Fitting an antibody to a DUF3805 domain-containing protein

This site on a DUF3805 domain-containing protein mixes greasy side chains, exposed backbone and charges of both signs. A binder has to cover isoleucines, find hydrogen bonds along a polar loop, and accommodate both a group of lysines and an acidic tail.

The target sequence is: MSQIKLISYISQSATFKILYPKDFILNEDEDGIVTITSPITYSNLTLSGYHGNIEIDEKVLTEFFEDATEAYIPISPTTKDITTDRLYIEQAFKQDNINWIWWAVAKENQIIMISVNSEDELSEEDYNLYRYMIDQIEIYPAEFED

The starting antibody Fv is: VH: QVQLQESGPGLVAPSQSLSITCTVSGFSFSGSVMNWVRQPPGKGLEWLGMIWTDGAIFYNSALKSRLSISKDNSKSQVFLKMNSLHTDDTARYYCARLQGGFFFYWGQGTTVTVSS VL: DIVLTQSPASLSASVGETVTITCRASGNTENVLAWYQQKQGKSPQLLVYYADDLEDGVPSRFSGSGSGTQYSLKINSLQPDDFGSYYCQHSDYKSTTFGGGTKLEIK

Co-folded model of the target and the binder:
């Protein structure tokens, strides 16, 4: 962390901004899915935004998260955190010998679904890096023409 | 391979409007964040505004009341309109594509002269 | 919005000299800082992005440095082809900002 040079990236749809290590490889595909890959551990952090015309509450976010992760095998309890600024869900999973952590973060009418996968279990240091990156995400409310 | 080409009116009278079209080829236009930048003769670069892929639009605050940006994904075109022209709006107008916060691709620019 | 203050506004130097152009930001750019070269009558061309990454085809005698609010472009062993104007740039969610420019003249 303190020795890692961080840079920022804003998704092309202007949904979120993320800080990430400069030596990691970032790609945004034509569907707006952002993937950030460690060149050392080959773990992949993936971010995708979802929005609607309603404010997202804990129930809506929990149902969305459970639906999105339905195919994965849970290996931890769900962790939830609610602040005045946003909603947060985290849970660890396994699928096909790949370790997964999924997060869902919501603010106003936006949900950012985030996952990391790796063949090996994440070290505490790697987890803390990804958690820091998620904590620093800026979520931009979508402007709808209503 | 990527090309951005501006097309504008050349000469325009004060108080009138200008309209400039930027046509993009060689890359996915719908996945492009497009910006307008102008440069008065002998002066620096001045950002005018941008349009994100989801349609969010932001303008230079000093010029916002006179500017309008729009796009047509089916034609791979982004448009700039400026109303109530003054002679100091004389400039070369560029479109440029923003990637990761930077302009890797610029059009050639089109010169607009505002004169009686 | 972030303001970029570029200095010097103009600069004359001889072929073979080393020159440095600076760009100060009014706030942290998170290293989203670029340098452009513009030759007379041409469009700007990207030289450096993310403060210190050289664009493909840019000679290695150009280098960028800095972080936070302080940035520099250095040109070693100045060549006749290097004269023109130089601009720093930052973008965020709501705006793009350019420095005022530096006109580099070769003696």
């Amino acid at each position: 962390m303190s020795q890692i040079k961080l840079i920022s990236y804003i998704s092309q749809s202007a949904t979120f901004k993320i800080l990430y290590p400069k030596d990691f490889i970032l790609n945004e595909d034509e569907d707006g899915i952002v993937t950030i890959t460690s060149p050392i551990t080959y773990s992949n952090l993936t971010l995708s935004g979802y929005h609607g015309n309603i404010e997202i509450d804990e129930k809506v976010l929990t149902e969305f998260f459970e639906d999105a992760t339905e195919a994965y095998i849970p290996i931890s309890p769900t962790t939830k955190d609610i602040t005045t600024d946003r909603l947060y869900i985290e849970q660890a999973f396994k699928q096909d010998n790949i370790n997964w952590i999924w997060w869902a973060v919501a603010k106003e009418n936006q949900i950012i679904m985030i996952s990391v996968n790796s063949e090996d279990e994440l070290s505490e240091e790697d987890y803390n890096l990804y958690r820091y990156m998620i904590d620093q995400i800026e979520i931009y409310p979508a402007e709808f023409e209503d | 391979q990527v090309q951005l080409q501006e097309s504008g009116p050349g000469l325009v009278a004060p108080s009138q409007s200008l309209s400039i079209t930027c046509t993009v080829s060689g890359f996915s236009f719908s996945g492009s964040v497009m910006n307008w930048v102008r440069q008065p003769p002998g002066k620096g670069l001045e950002w005018l505004g941008m349009i994100w892929t989801d349609g969010a639009i932001f303008y230079n605050s000093a010029l916002k009341s006179r500017l309008s940006i729009s796009k047509d994904n089916s034609k791979s075109q982004v448009f700039l309109k400026m109303n109530s022209l003054h002679t100091d709006d004389t400039a070369r107008y560029y479109c440029a594509r923003l990637q990761g916060g930077f302009f890797f691709y610029w059009g050639q620019g089109t010169t607009v002269t505002v004169s009686s | 919005d972030i303001v970029l203050t570029q200095s010097p506004a103009s600069l004359s130097a001889s072929v073979g000299e080393t020159v440095t152009i600076t760009c100060r930001a009014s706030g942290n750019t998170e290293n989203v800082l670029a340098w452009y070269q513009q030759k007379q009558g041409k469009s700007p061309q990207l030289l450096v992005y993310y403060a210190d990454d050289l664009e493909d085809g840019v000679p290695s005698r150009f280098s960028g440095s800095g972080s936070g609010t302080q940035y520099s472009l250095k040109i070693n062993s100045l060549q006749p082809d290097d004269f023109g104007s130089y601009y720093c740039q930052h973008s965020d969610y709501k705006s793009t900002t350019f420095g005022g420019g530096t006109k580099l003249e070769i003696k």

All structures and binding effects here are computed, not measured. Numbering runs sequentially along each chain, and each round modifies the best design so far, called the template.

At the start, the heavy chain holds the target loop around Gln12 and Ser13. The light chain lies against target Leu6 to Ser8 and forms salt bridges with target Lys5, Lys17 and Lys22.

Problem 1: How would you describe the predicted impact of lysine in place of heavy-chain Asp54?

Solution: Positive, and the variant becomes the template. Both side chains rest against target Ser13, so the contacts do not explain the gain. A positive charge may simply suit this acidic target better.

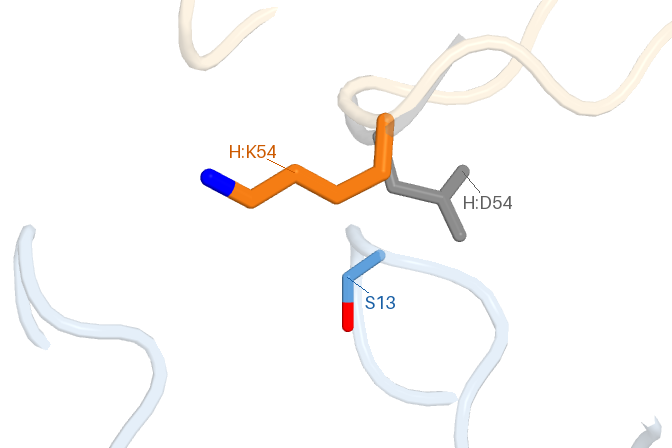
Lysine (orange) in place of heavy-chain Asp54 (gray), with target Ser13 (blue). Each close-up shows one of several predicted models, with close polar atoms joined by dashes; the text follows the consensus of the predictions, so the two can differ.

Problem 2: True or false: isoleucine in place of heavy-chain Ala56 changes predicted binding very little?

Solution: True, so the template keeps alanine. Alanine grazes target Glu143, while isoleucine brushes target Ser13 and Ala14. Neither makes substantial contact.

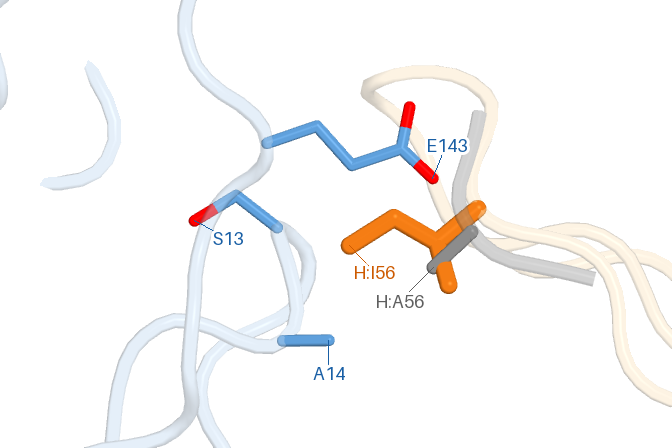
Isoleucine in place of heavy-chain Ala56, with target Ser13, Ala14 and Glu143.

Problem 3: What happens to binding with tyrosine, threonine and isoleucine in place of heavy-chain Trp52, Lys54 and Gly100, plus leucine in place of light-chain Asp92?

Solution: Predicted binding weakens sharply, and the template stands. Tyr52 keeps tryptophan's partners, Thr54 hydrogen-bonds to the backbone of target Ser13, and Ile100 settles against target Tyr9. Leu92, like the aspartate, only skims target Ile10. However, heavy-chain Thr53 and light-chain Tyr50 lose hydrogen bonds to the target backbone at Ser13 and Ser8, respectively. Those losses and the missing lysine may outweigh the gains, but no substitution can be singled out.

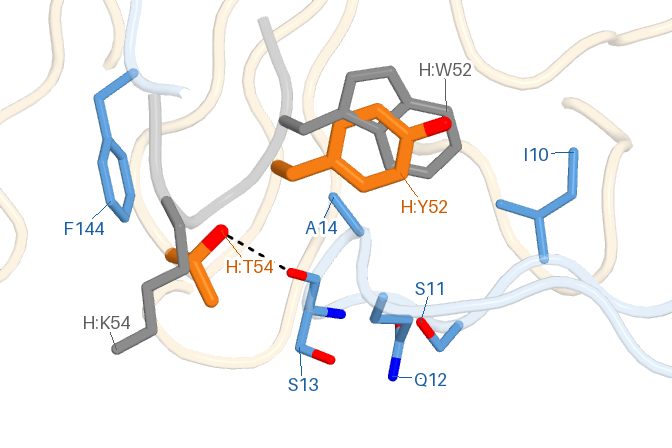
Tyrosine and threonine in place of heavy-chain Trp52 and Lys54, with target Ile10 to Ala14 and Phe144.

Problem 4: What is the expected affinity change with histidine in place of heavy-chain Val33?

Solution: A large decrease, so valine stays. Valine sits against target Gln12, where a bigger, polar ring may fit poorly. That is only an inference, because the variant cannot be placed reliably on the target.

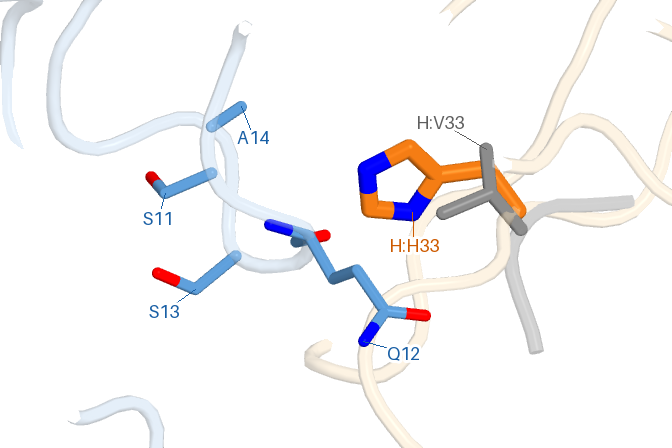
Histidine in place of heavy-chain Val33, overlaid on the template's pose, with target Ser11 to Ala14.

Problem 5: How would you summarise the consequence of leucine in place of heavy-chain Gly55?

Solution: Greatly reduced predicted binding, and glycine is retained. The glycine has no lasting target contact, and the variant has no dependable binding geometry. Glycine permits backbone angles that leucine resists, so it may be shaping the CDR-H2 loop.

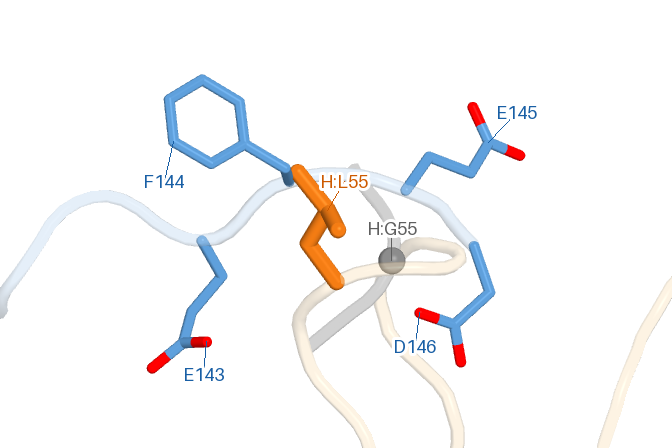
Leucine in place of heavy-chain Gly55, overlaid on the template's pose, with target Glu143 to Asp146.

Problem 6: What is the predicted impact of aspartates in place of heavy-chain Gly31 and Lys54, with leucine and phenylalanine in place of light-chain Tyr50 and Asp53?

Solution: Strongly negative, leaving the template unchanged. In the template, Gly31 grazes target Gln12 and Lys54 touches target Ser13. Tyr50 covers target Ile7 and bonds to the neighbouring Ser8 backbone, while Asp53 pairs with target Lys22. The variant's contacts are too uncertain to read, but removing those light-chain polar groups while adding heavy-chain acids could both be costly.

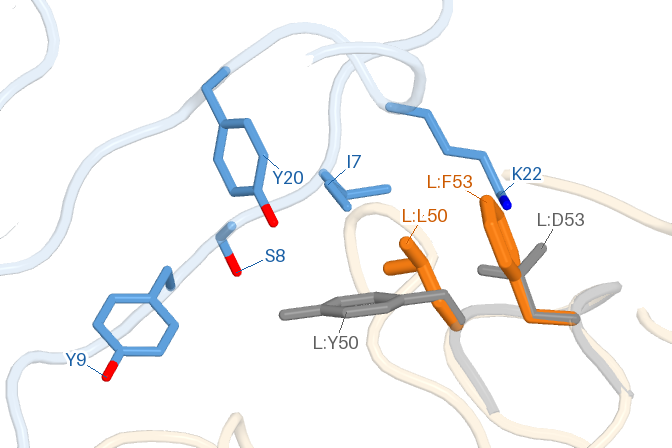
Leucine and phenylalanine in place of light-chain Tyr50 and Asp53, overlaid on the template's pose, with target Ile7, Ser8, Tyr9, Tyr20 and Lys22.

Problem 7: True or false: binding changes little with serine, tyrosine and lysine in place of heavy-chain Gly31, Trp52 and Gly100, plus arginine in place of light-chain Tyr93?

Solution: False; predicted binding improves, and all four enter the template. Where glycine only grazed target Gln12, Ser31 bonds to it through its own backbone and also touches target Glu30. Tyr52 adds target Ser13 to tryptophan's partners. Lys100 turns a glancing contact into packing against target Tyr9 and Leu26, with a hydrogen bond to the Leu26 backbone. Arg93 keeps target Tyr140, gains Ile10 and trades packing on Ala14 for a bond to its backbone.

Elsewhere, heavy-chain Ser28 bonds to target Glu30, and light-chain Tyr50 switches its hydrogen bond from target Ser8 to Tyr20. Lysine and arginine offer greasy stems with hydrogen-bonding tips, which plausibly suits this mixed surface, though the credit belongs to the whole set.

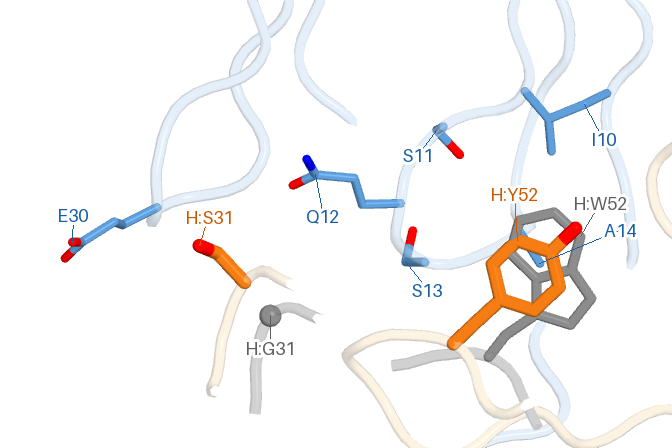
Tyrosine and serine in place of heavy-chain Trp52 and Gly31, with target Ile10 to Ala14 and Glu30.

Problem 8: What does arginine in place of light-chain Lys94 do to binding?

Solution: Nothing notable; predicted binding holds steady and lysine stays. The charge is conserved, and neither residue consistently reaches the target.

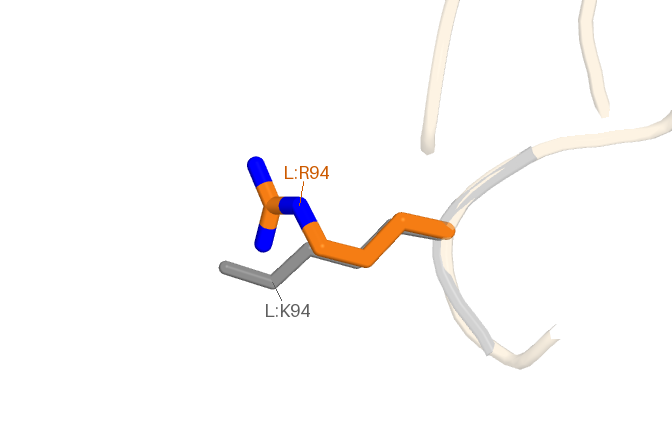
Arginine in place of light-chain Lys94, with no target residue close enough to draw.

Problem 9: What affinity change is expected from tyrosine in place of heavy-chain Lys100, with serine, aspartate and phenylalanine in place of light-chain Glu30, Asn31 and Val32?

Solution: A decrease, so none is kept. Tyr100 preserves lysine's contacts, and Phe32 meets target Ser8 as valine does. Ser30, however, gives up glutamate's salt bridge to target Lys17 and its hold on Ser8 and Leu19. Asp31 gains a salt bridge to target Lys5 but loses Ile7 and the bond to the Leu6 backbone. Heavy-chain Tyr52 also leaves target Ile10. Losing the glutamate is a plausible cause, though this round does not isolate it.

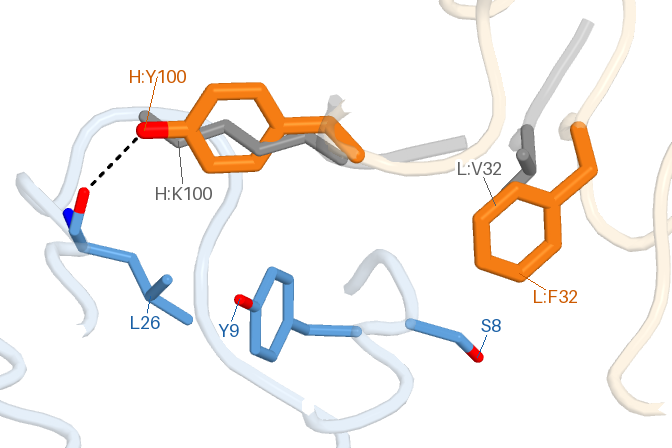
Tyrosine in place of heavy-chain Lys100 and phenylalanine in place of light-chain Val32, with target Ser8, Tyr9 and Leu26.

Problem 10: How would you summarise the effect of tyrosine and histidine in place of heavy-chain Val33 and Ile57, with isoleucine and threonine in place of light-chain Asn31 and Val32?

Solution: Much reduced predicted binding, and the template carries on. Tyr33 adds hydrogen bonds to target Tyr9 and the backbone from Ile10 to Gln12, and His57 newly reaches target Glu145. Heavy-chain Lys54 gains bonds to target Gln12 and Glu30, while heavy-chain Ser31 and Ser28 lose theirs. On the light chain, Ile31 drops the bond to target Leu6, and Thr32 hardly meets target Ser8. The added bonds apparently cannot repay a rearranged heavy-chain interface and a looser light chain.

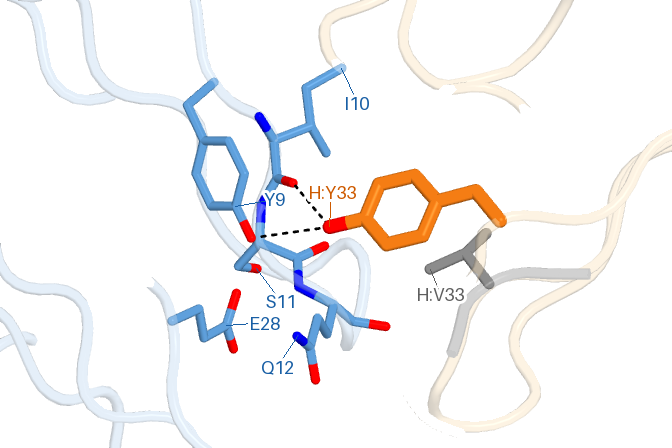
Tyrosine in place of heavy-chain Val33, with target Tyr9 to Gln12 and Glu28.

Problem 11: How would you describe the predicted impact of glutamine in place of light-chain Asp52?

Solution: Negative, so aspartate remains. It forms salt bridges with both target Lys5 and Lys22, whereas neutral glutamine only brushes them. As the sole substitution, this points to a need for negative charge here.

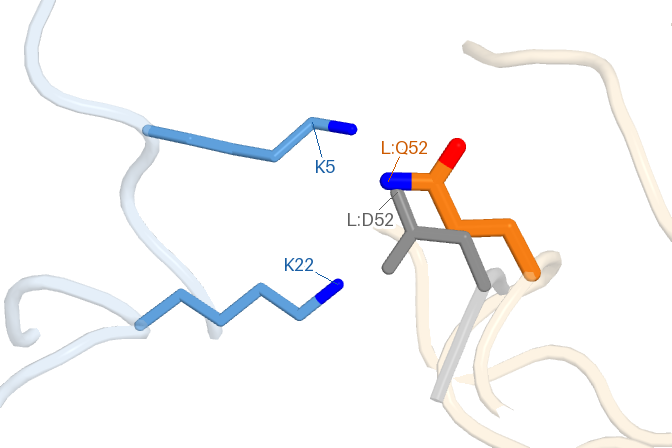
Glutamine in place of light-chain Asp52, with target Lys5 and Lys22.

Problem 12: True or false: binding changes little with tyrosine and lysine in place of heavy-chain Lys54 and Ile57, plus lysine and methionine in place of light-chain Glu30 and Arg93?

Solution: False; predicted binding deteriorates badly, and the template is kept. No trustworthy complex emerges. Ile57 has no steady contact to lose, but Lys54 rests on target Ser13 and Phe144, and Arg93 bonds to the target's Ala14 backbone. Reversing the charge of light-chain Glu30 could also turn attraction to target Lys17 into repulsion.

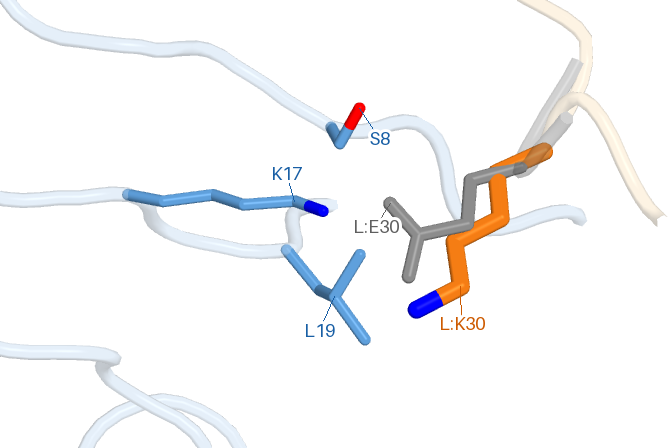
Lysine in place of light-chain Glu30, overlaid on the template's pose, with target Ser8, Lys17 and Leu19.

Problem 13: What does isoleucine in place of heavy-chain Phe102 do to binding?

Solution: It strengthens predicted binding and joins the template. The contacts do not explain why, since neither residue steadily touches the target. Heavy-chain Ser28 and Ser31 even lose contact with target Glu30, and light-chain Tyr50 loses its bond to target Tyr20. An indirect effect on the shape of CDR-H3 is possible.

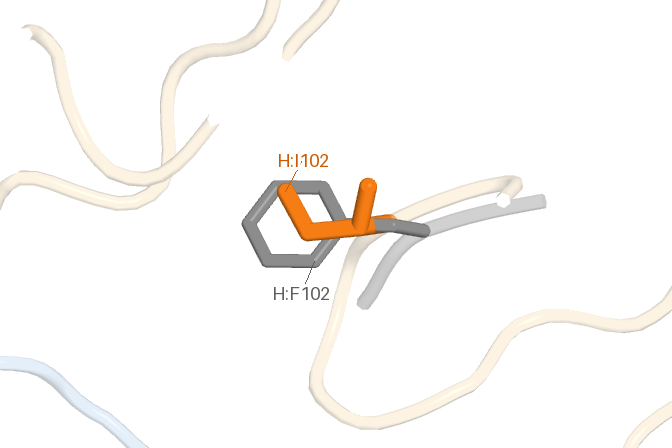
Isoleucine in place of heavy-chain Phe102, with no target residue close enough to draw.

Problem 14: What is the expected affinity change with asparagine in place of heavy-chain Ser31?

Solution: None to speak of, so serine stays. Asparagine still bonds to target Gln12, adds a bond to the target's Glu28 backbone and touches target Glu30. These extra contacts may only replace similar ones with water.

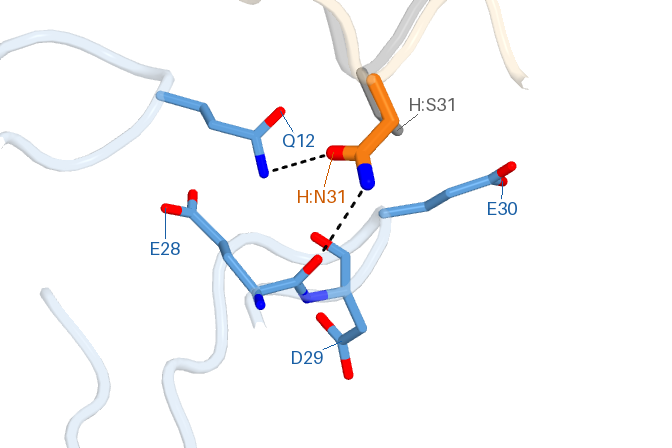
Asparagine in place of heavy-chain Ser31, with target Gln12, Glu28, Asp29 and Glu30.

The best design is the template from round 13, predicted to bind far better than the start, with a confidently modelled interface. Its new residues are heavy-chain Ser31, Tyr52, Lys54, Lys100 and Ile102, and light-chain Arg93.

Its sequence is: VH: QVQLQESGPGLVAPSQSLSITCTVSGFSFSSSVMNWVRQPPGKGLEWLGMIYTKGAIFYNSALKSRLSISKDNSKSQVFLKMNSLHTDDTARYYCARLQKGIFFYWGQGTTVTVSS VL: DIVLTQSPASLSASVGETVTITCRASGNTENVLAWYQQKQGKSPQLLVYYADDLEDGVPSRFSGSGSGTQYSLKINSLQPDDFGSYYCQHSDRKSTTFGGGTKLEIK

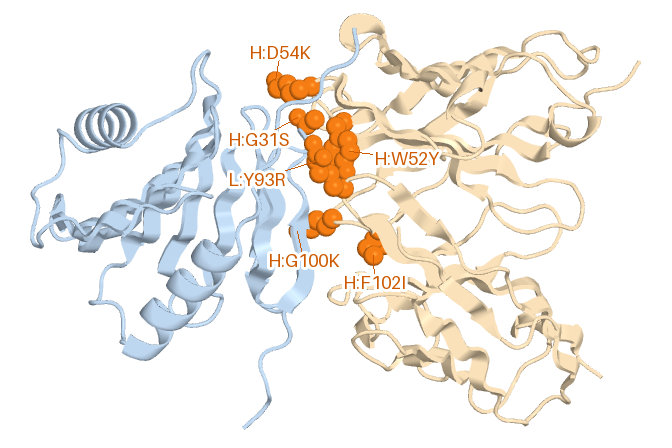
The final complex, with the target pale blue, the binder pale orange and side chains that differ from the start as orange spheres.

On the light chain, the predictions favor acids facing the target's lysines: Asp52 for Lys5 and Lys22, Asp53 for Lys22, and Glu30 for Lys17. The evidence is clearest for Asp52. Light-chain Asn31 supplies a hydrogen bond to the target backbone, with Val32 and Tyr50 packing alongside.

Around the target's Gln12 loop, they favor a heavy chain with compact Val33, an aromatic ring at 52, hydrogen-bonding Thr53, lysine at 54 and glycine at 55. Long side chains that both pack and reach the target backbone appear to suit heavy-chain 100 and light-chain 93, although these improve the design only as part of a group. Away from direct contact, isoleucine is preferred to phenylalanine at heavy-chain 102. The predictions argue against removing the light-chain acids that meet target lysines, adding bulk at heavy-chain 33 or 55, and chasing new hydrogen bonds at the expense of established contacts.